The starting design is an antibody Fv directed at the acyl carrier protein AcpXL from Gammaproteobacteria. All structures here are generated by a model, and all effects on binding are predicted from them rather than measured.

Target sequence: MNHQDVVAKLIELVTPFAEGRALVINETTGITSELGLDSLKVMDLVVAVEDEFDISVPINALAEVRTVGDFASLIQKSAG

Starting design: VH: EVKLLESGPGLVQPSQTLSLTCTVSGFSLTRFGVSWVRQPPGKGLEWIAAIWYDGDISYNSALKSRLSINRDTSKSQVFLKMNSLQTEDTAIYFCTRTGASGTLDYWGPGTMVTVSS VL: DIQMTQSPPSLSASLGDKVTITCQASQDVDDFLAWYQQKPGKAPRQLIRYIRYPSLGTPSRFSGSGSGRDFSFSISNVASEDIASYYCLQSFSGSTFGAGTKLEIK

Predicted starting complex, target first:
Amino acid sequence: MNHQDVVAKLIELVTPFAEGRALVINETTGITSELGLDSLKVMDLVVAVEDEFDISVPINALAEVRTVGDFASLIQKSAG
Amino acid sequence: EVKLLESGPGLVQPSQTLSLTCTVSGFSLTRFGVSWVRQPPGKGLEWIAAIWYDGDISYNSALKSRLSINRDTSKSQVFLKMNSLQTEDTAIYFCTRTGASGTLDYWGPGTMVTVSS
Amino acid sequence: DIQMTQSPPSLSASLGDKVTITCQASQDVDDFLAWYQQKPGKAPRQLIRYIRYPSLGTPSRFSGSGSGRDFSFSISNVASEDIASYYCLQSFSGSTFGAGTKLEIK
Repeated sequence: MNHQDVVAKLIELVTPFAEGRALVINETTGITSELGLDSLKVMDLVVAVEDEFDISVPINALAEVRTVGDFASLIQKSAG
Repeated sequence: EVKLLESGPGLVQPSQTLSLTCTVSGFSLTRFGVSWVRQPPGKGLEWIAAIWYDGDISYNSALKSRLSINRDTSKSQVFLKMNSLQTEDTAIYFCTRTGASGTLDYWGPGTMVTVSS
Repeated sequence: DIQMTQSPPSLSASLGDKVTITCQASQDVDDFLAWYQQKPGKAPRQLIRYIRYPSLGTPSRFSGSGSGRDFSFSISNVASEDIASYYCLQSFSGSTFGAGTKLEIK
């Protein structure tokens, strides 16, 4: 699955968290800074990603993930 | 689909070394790790060791001095050795697929190891 | 080392009951807590991961909750197929199973 396919799927997964925000979601959208995810909502997203892509997300690597694009890159690396 | 299968000697004498092999299919050992978990007859589950997706190793601290885990990623195999076996090491030994956060999502059927004179 | 204290060691329930099993960790284990079911003669099956998230195929009557050191696992509307032993697992530092809870249906 290429980067843009992963980004598209990831945007679908994060969209419910953006409900009530005037926000257009794209690759540069900040996961915590713009989507406002606290630690519990981040785990909701991690689980959704693991289920969607059949991968295991290394949770300690999330510290380096700031944007939707960053997370898409981590997903591609974890999916091989 | 994801499968794990344990193989081992069945019967081993005290003081000998146990050698177990976990053969996996449906995933790469560079993407998921493997743990060994044992269960003595009528008892609970005991985690023994893991080799992680990146090759890092963790051992149960009470057993660490007797354990060695390694892998051959090209053969999709993980190996466990346990030295100085005693009758208390009699158990079913399972291998299980281990996510990066230590979740154990797919399990082999287990192999019985009996340590007896 | 992290110890996991699971209780009760056994439960007897009627069909349709709600049952709750608890695990207490000797230190904070963050989100790294999972629950397993083992039917007699079978390998364990993961039911819940990351405290509260169902694994694939987990019936909705199974749930997990808790945080920090204190965790609960509940079965609502207990069914005959739920006869099994249940184990918690922490994977924050090494891995440690609870001692297990055997569920019987009376």

Binder residues carry H: for the heavy chain or L: for the light chain, while target residues have no prefix. Numbering runs sequentially along each chain and follows no antibody scheme.

The light chain sits on a helical surface that mixes hydrophobic and acidic side chains. In CDR-L2, L:Tyr50 rests against Met43, Val47, Glu50 and Ile59 and hydrogen-bonds to Glu50, while L:Tyr53 covers Met43, Asp44 and Val47 and bonds to the side chain and backbone of Asp44. The framework residue L:Arg49 forms salt bridges with Glu50 and Asp51, and L:Phe32 meets Ile59. The heavy chain holds the adjoining loop, with H:Phe32 against Ile55 and Ser56, and H:Ala100 against Pro58 with a backbone hydrogen bond to Ser56.

Each candidate is built from and compared with the baseline, the best design so far.

## Candidate 1: L:R49N and L:Y53V

Together, L:R49N and L:Y53V are predicted to weaken binding greatly. Neutral asparagine cannot reproduce the salt bridges to Glu50 and Asp51, and valine has no hydroxyl for Asp44. The candidate cannot be placed reliably on the target, so these explanations are inferred from the old contacts.

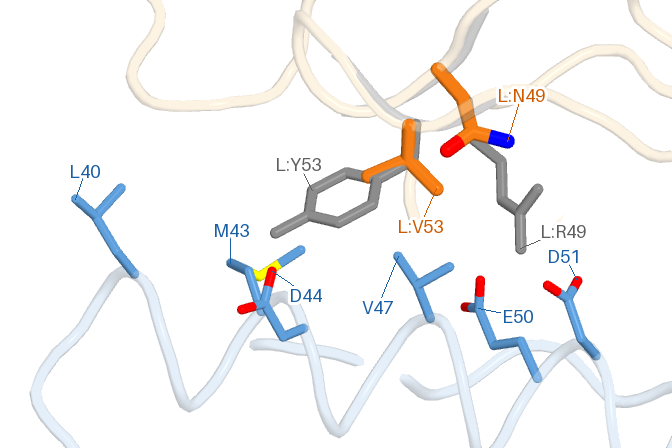
L:R49N and L:Y53V are overlaid on the baseline pose near Asp44, Glu50 and Asp51, with old side chains gray, new ones orange and target residues blue. Each close-up shows one of several predicted models, with close polar atoms joined by dashes; the text follows the consensus of the predictions, so the two can differ.

## Candidate 2: L:Y50I and L:Y53L

Predicted affinity falls steeply with L:Y50I and L:Y53L. Both tyrosines cover Met43 and Val47 while bonding to nearby acids, and their replacements keep hydrophobic character without a ring or hydroxyl. The new binding geometry is uncertain, and neither substitution can be blamed alone.

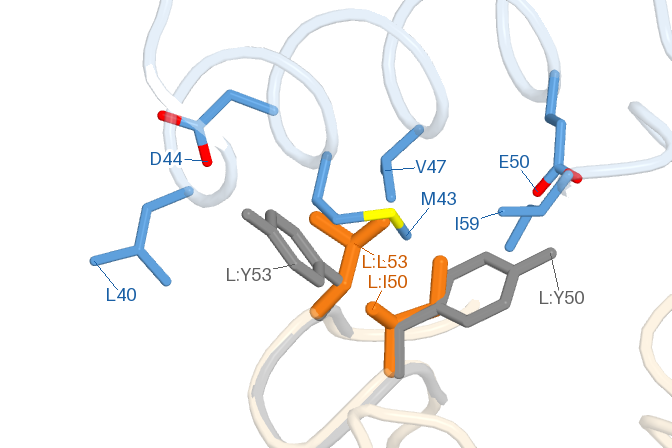
L:Y50I and L:Y53L are superimposed on the baseline pose beside Met43, Asp44, Val47 and Glu50.

## Candidate 3: H:S101T and L:L56I

The pair H:S101T and L:L56I is predicted to strengthen binding. In CDR-H3, serine only grazes Ser56, Val57 and Ile59, whereas threonine, with its extra methyl group, settles against Ile59. In CDR-L2, isoleucine rests on Asp51 where leucine has no lasting contact. Either closer fit could contribute, and both substitutions enter the baseline.

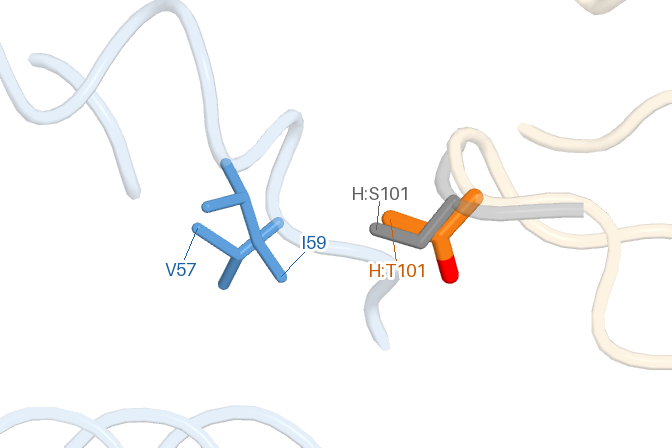
H:S101T is shown beside Val57 and Ile59.

## Candidate 4: L:Y53V

On its own, L:Y53V is expected to hurt binding badly. Tyrosine spans Met43, Asp44 and Val47, but with valine no dependable pose emerges. The cause could be the missing tyrosine contacts, a poor fit of β-branched valine in this loop, or both.

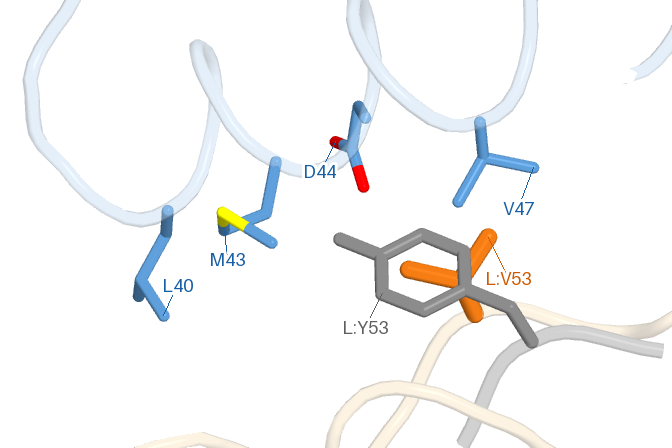
L:Y53V appears with Leu40, Met43, Asp44 and Val47.

## Candidate 5: L:D31I

Predicted affinity rises with L:D31I. The CDR-L1 aspartate scarcely reaches Met43, while isoleucine nestles against it. A nonpolar side chain probably suits methionine better than a carboxylate that is costly to remove from water. L:Tyr53 loses its bond to the Asp44 backbone, but the candidate becomes the baseline.

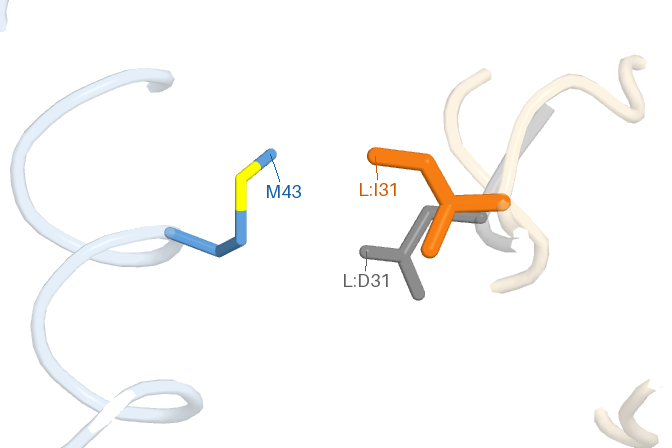
L:D31I is shown next to Met43.

## Candidate 6: H:T101S

The reversion H:T101S leaves predicted affinity about the same. Serine gives up threonine's close contact with Ile59, while L:Ile31 and L:Tyr50 gain contact with that residue, which may compensate. The methyl group seems dispensable here, though the baseline keeps threonine.

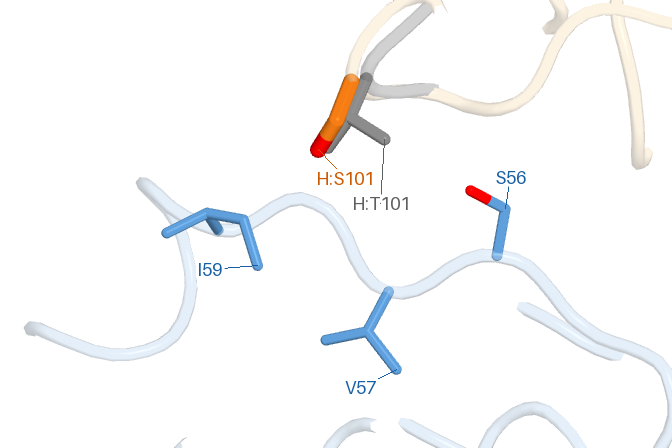
H:T101S appears beside Ser56, Val57 and Ile59.

## Candidate 7: L:F32L and L:Y53D

Combining L:F32L with L:Y53D is predicted to diminish binding sharply. Leucine only brushes Ile59, as phenylalanine does in this baseline. The new aspartate keeps contact with Val47 but brings a negative charge close to Asp44, in place of tyrosine's hydrogen bond. L:Arg49 and L:Tyr50 also lose their polar links to Glu50. Charge repulsion is a plausible cause, although the pairing prevents a firm assignment.

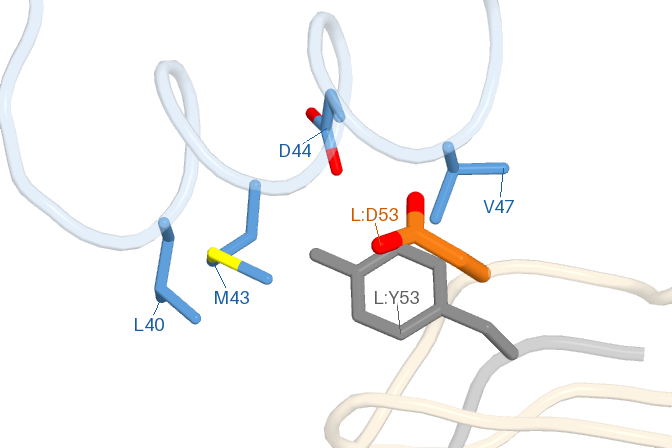
L:Y53D is shown among Leu40, Met43, Asp44 and Val47.

## Candidate 8: H:G99K and L:R52M

With H:G99K and L:R52M, predicted affinity falls. Where glycine hardly meets Ser56, lysine lies against it and forms a salt bridge with Glu50, but L:Arg49 loses its own bridge to that acid. Methionine also gives up arginine's faint contact with Leu40. The new salt bridge may simply displace an existing one.

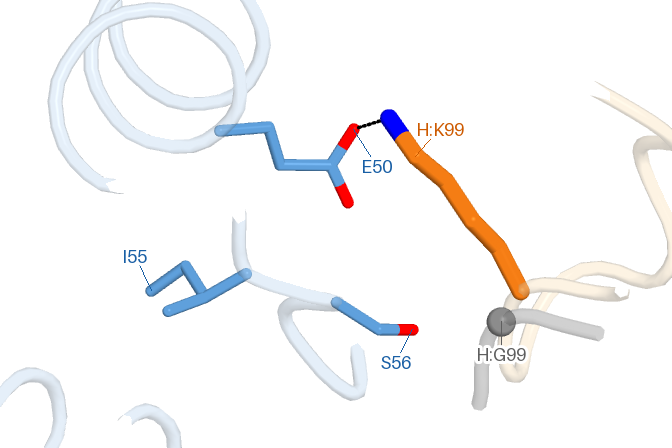
H:G99K appears with Glu50, Ile55 and Ser56.

## Candidate 9: H:R97S, L:R49S and L:I56G

The combination of H:R97S, L:R49S and L:I56G is expected to hurt severely. In the baseline, H:Arg97 pairs with Asp54, L:Arg49 pairs with Glu50 and Asp51, and L:Ile56 rests on Asp51. The candidate has no trustworthy pose, but stripping positive charge opposite an acidic surface is a likely contributor.

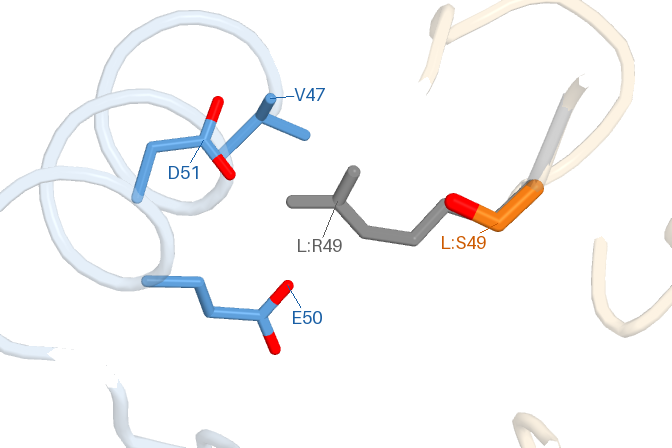
L:R49S is overlaid on the baseline pose near Val47, Glu50 and Asp51.

## Candidate 10: L:Y50I, L:Y53H and L:I56V

Predicted affinity falls far with L:Y50I, L:Y53H and L:I56V. They replace the tyrosines bonded to Glu50 and Asp44 and shorten the side chain on Asp51. The modelled complex is too uncertain to show what the replacements do.

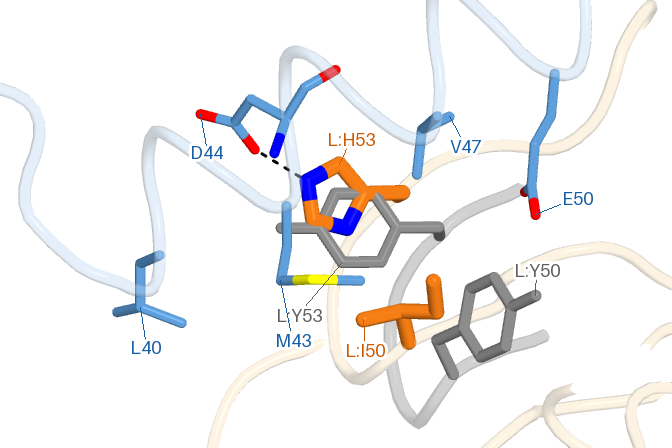
L:Y50I and L:Y53H are shown with Met43, Asp44, Val47 and Glu50.

## Candidate 11: H:Y53R and L:Y53G

Making H:Y53R and L:Y53G together is predicted to boost binding. In CDR-H2, a tyrosine that skims Pro58 becomes an arginine that hydrogen-bonds to the Ser78 backbone. The light-chain glycine surrenders nearly all of tyrosine's contacts, but L:Arg49 now lies against Val47 and bonds to its backbone, and L:Arg52 closes on Leu40.

Glycine may let CDR-L2 settle in a way valine cannot, or the new arginine may outweigh a loss. Either way, L:Tyr53 is replaceable in this context, and both substitutions carry forward.

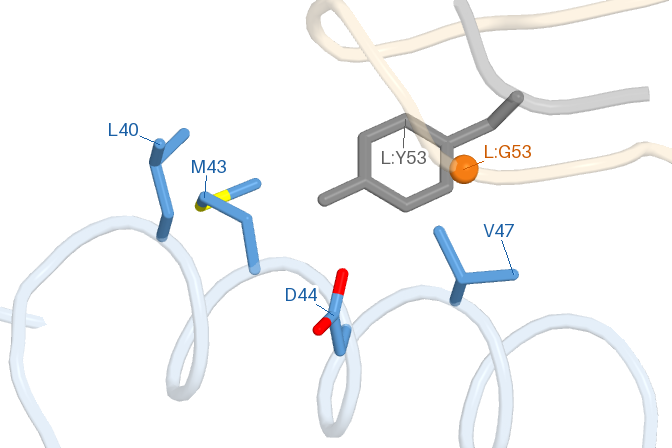
L:Y53G appears opposite Leu40, Met43, Asp44 and Val47.

## Candidate 12: L:I31L and L:Y50T

The substitutions L:I31L and L:Y50T are predicted to weaken binding substantially. Both outgoing residues touch Met43, and threonine is probably too short to cover the helix and reach Glu50 as tyrosine does. No reliable pose is available to confirm this.

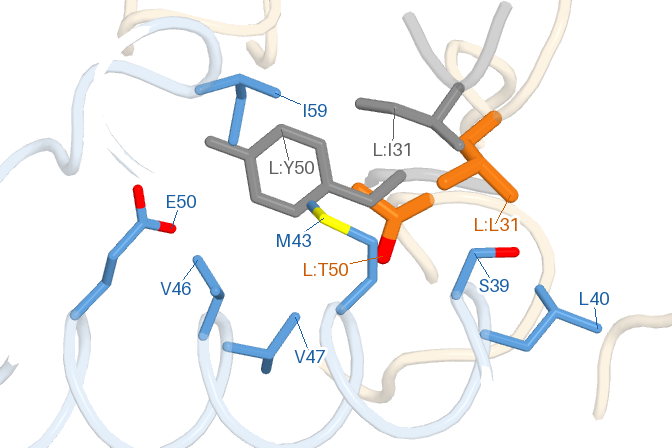
L:I31L and L:Y50T are shown near Met43, Val47, Glu50 and Ile59.

## Candidate 13: H:F32R, H:T101S and L:F32Y

Jointly, H:F32R, H:T101S and L:F32Y are expected to help. The CDR-H1 arginine preserves phenylalanine's contact with Ile55 and Ser56, adds a salt bridge to Asp54 and bonds to its backbone, although H:Arg97 loses its bridge there. L:Tyr32 stays on Ile59. H:Ser101 loosens from Ile59 as L:Ile31 and L:Tyr50 again close in.

The richer pairing with Asp54 is an appealing explanation, but it is not tested alone. All three substitutions join the baseline.

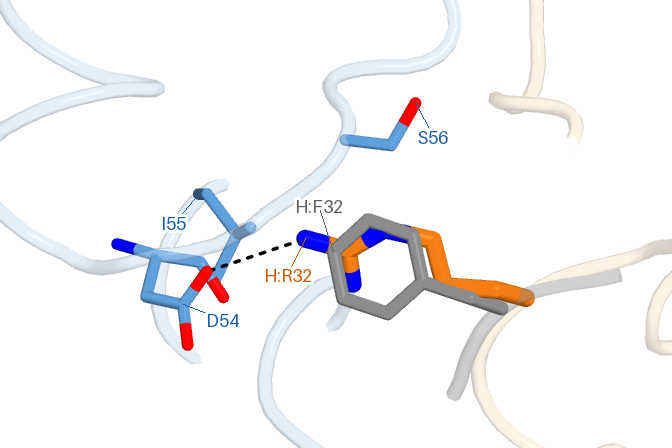
H:F32R appears alongside Asp54, Ile55 and Ser56.

## Candidate 14: L:Y50S

With L:Y50S alone, predicted affinity plunges, and the complex has no well-defined pose. Serine retains a hydroxyl but lacks the ring that covers Met43, Val47 and Ile59 and carries that hydroxyl out to Glu50. A hydroxyl by itself appears insufficient.

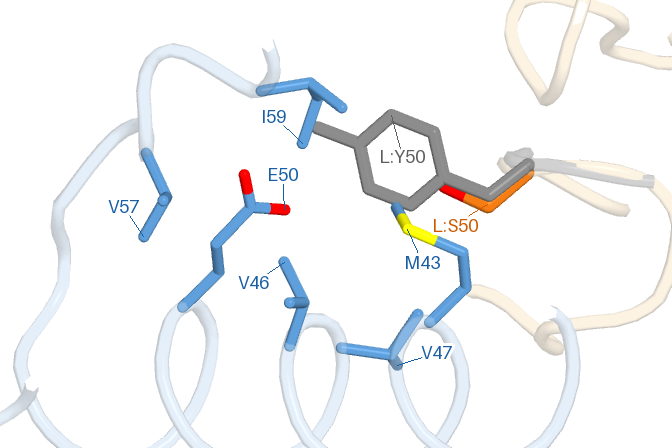
L:Y50S is superimposed on the baseline pose among Met43, Val47, Glu50 and Ile59.

## Candidate 15: H:R31M, L:Y50H and L:G53V

Introducing H:R31M, L:Y50H and L:G53V is predicted to diminish binding greatly. Methionine cannot make arginine's side-chain hydrogen bonds, a concern where H:Arg31 bonds to the Ala79 backbone. Histidine has less reach than tyrosine, and valine restores a residue disfavored in candidate 4. With the pose unresolved, their shares remain unknown.

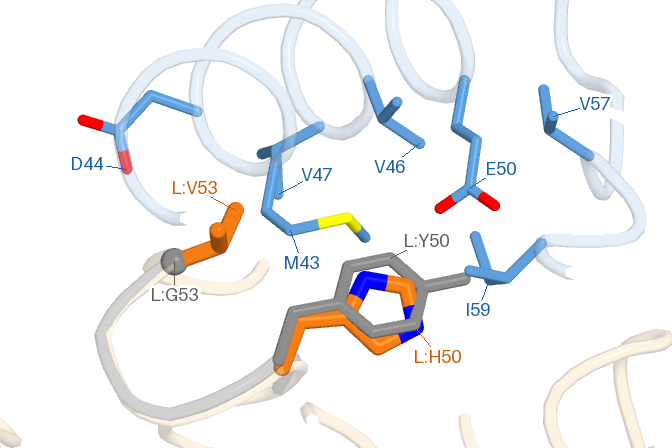
L:Y50H and L:G53V are overlaid on the baseline pose by Met43, Asp44, Val47 and Glu50.

## Candidate 16: H:A100S and L:Y32S

Predicted affinity holds roughly steady with H:A100S and L:Y32S. H:Ser100 keeps alanine's backbone bond to Ser56 and its contact with Pro58. L:Ser32 lets go of Ile59, but H:Ser101 moves against that residue and bonds to the Val57 backbone, perhaps offsetting the loss. The baseline is unchanged.

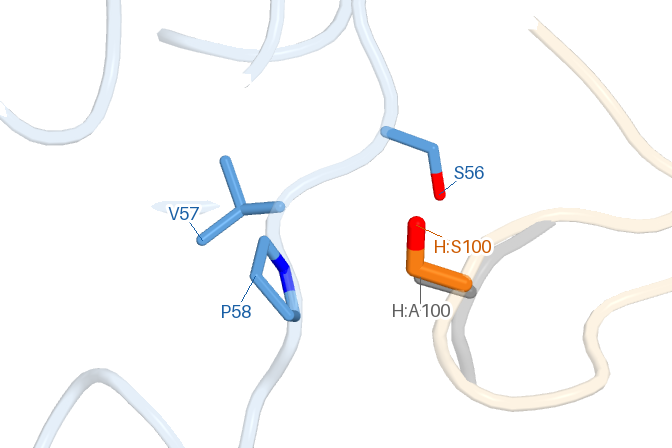
H:A100S is shown with Ser56, Val57 and Pro58.

## Candidate 17: H:R32H, L:Y32W and L:I56L

The set H:R32H, L:Y32W and L:I56L is expected to hurt considerably. Histidine, shorter and mostly neutral, loses arginine's bonds to Asp54 and only grazes the loop. Leucine draws back from Asp51, while tryptophan maintains contact with Ile59. The losses at the acidic residues seem the likeliest cause.

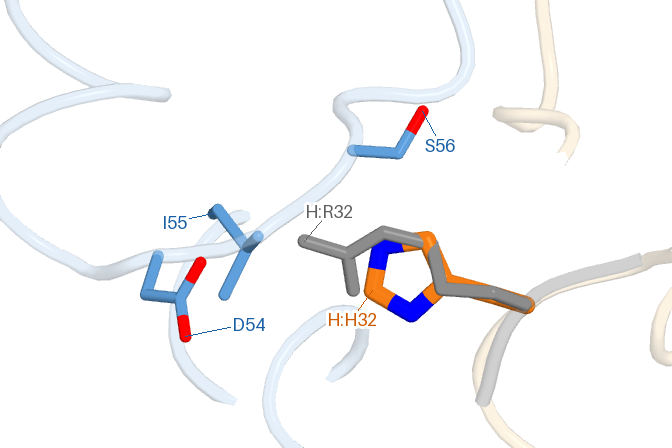
H:R32H appears beside Asp54, Ile55 and Ser56.

## Candidate 18: H:R97S and L:Y50W

Pairing H:R97S with L:Y50W is predicted to weaken binding drastically. H:Arg97 has only marginal contact with Asp54 in this baseline, though it may still supply charge or support its loop. Tryptophan is bulkier than tyrosine and lacks the hydroxyl for Glu50. No convincing pose emerges to separate these possibilities.

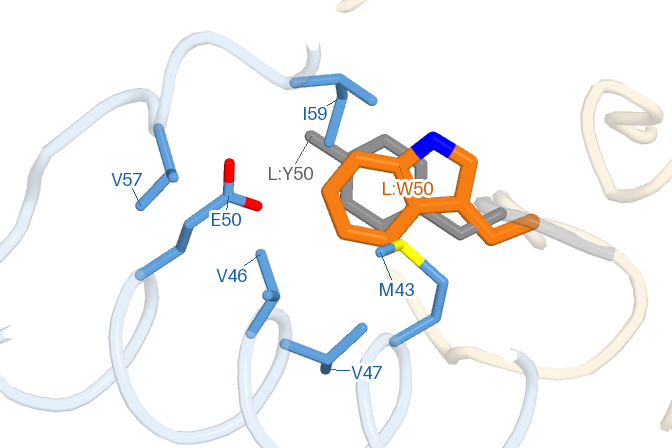
L:Y50W is shown among Met43, Val47, Glu50 and Ile59.

## The resulting design

Candidate 13 is the best overall, with a confidently modelled interface and much higher predicted affinity than the start. It carries H:F32R, H:Y53R, L:D31I, L:F32Y, L:Y53G and L:L56I.

Final design: VH: EVKLLESGPGLVQPSQTLSLTCTVSGFSLTRRGVSWVRQPPGKGLEWIAAIWRDGDISYNSALKSRLSINRDTSKSQVFLKMNSLQTEDTAIYFCTRTGASGTLDYWGPGTMVTVSS VL: DIQMTQSPPSLSASLGDKVTITCQASQDVDIYLAWYQQKPGKAPRQLIRYIRGPSIGTPSRFSGSGSGRDFSFSISNVASEDIASYYCLQSFSGSTFGAGTKLEIK

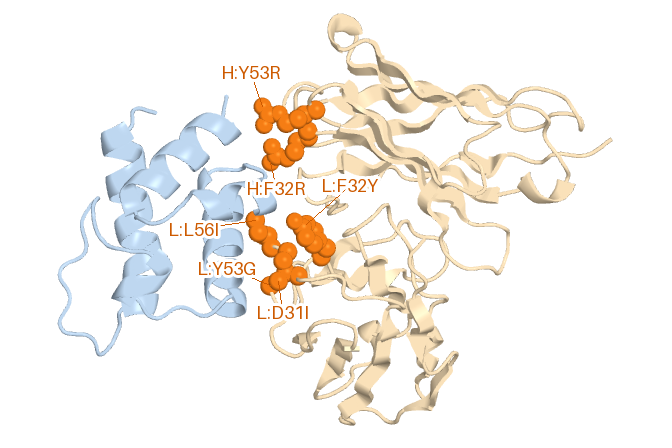
The whole complex shows the target in pale blue, the binder in pale orange and the side chains that differ from the start as orange spheres.

## What AcpXL wants from a binder

The predictions favor hydrophobic cover over Met43, Val47 and Ile59. L:Tyr50 is central, combining a ring for that patch with a hydroxyl for Glu50, and nonpolar L:Ile31 extends the cover. L:Ile51 and L:Ile56 add contact at Leu40 and Asp51, respectively.

Around this patch, they favor arginines with separate partners: L:Arg49 for Glu50 and Asp51, L:Arg52 for Asp44, and H:Arg32 for Asp54. H:Arg31 and H:Arg53 reach the backbone near the target's C terminus. Small residues suit H:100 and H:101, with the former holding Ser56 through the backbone, and L:32 appears relatively tolerant.

The predictions argue against replacing L:Tyr50 or L:Arg49, since every candidate that does so fares far worse, although usually with other substitutions present. At L:53 they accept tyrosine, or glycine alongside H:Arg53, but disfavor valine and probably a negative charge beside Asp44. They also suggest caution in adding a positive side chain that competes for an acid already paired.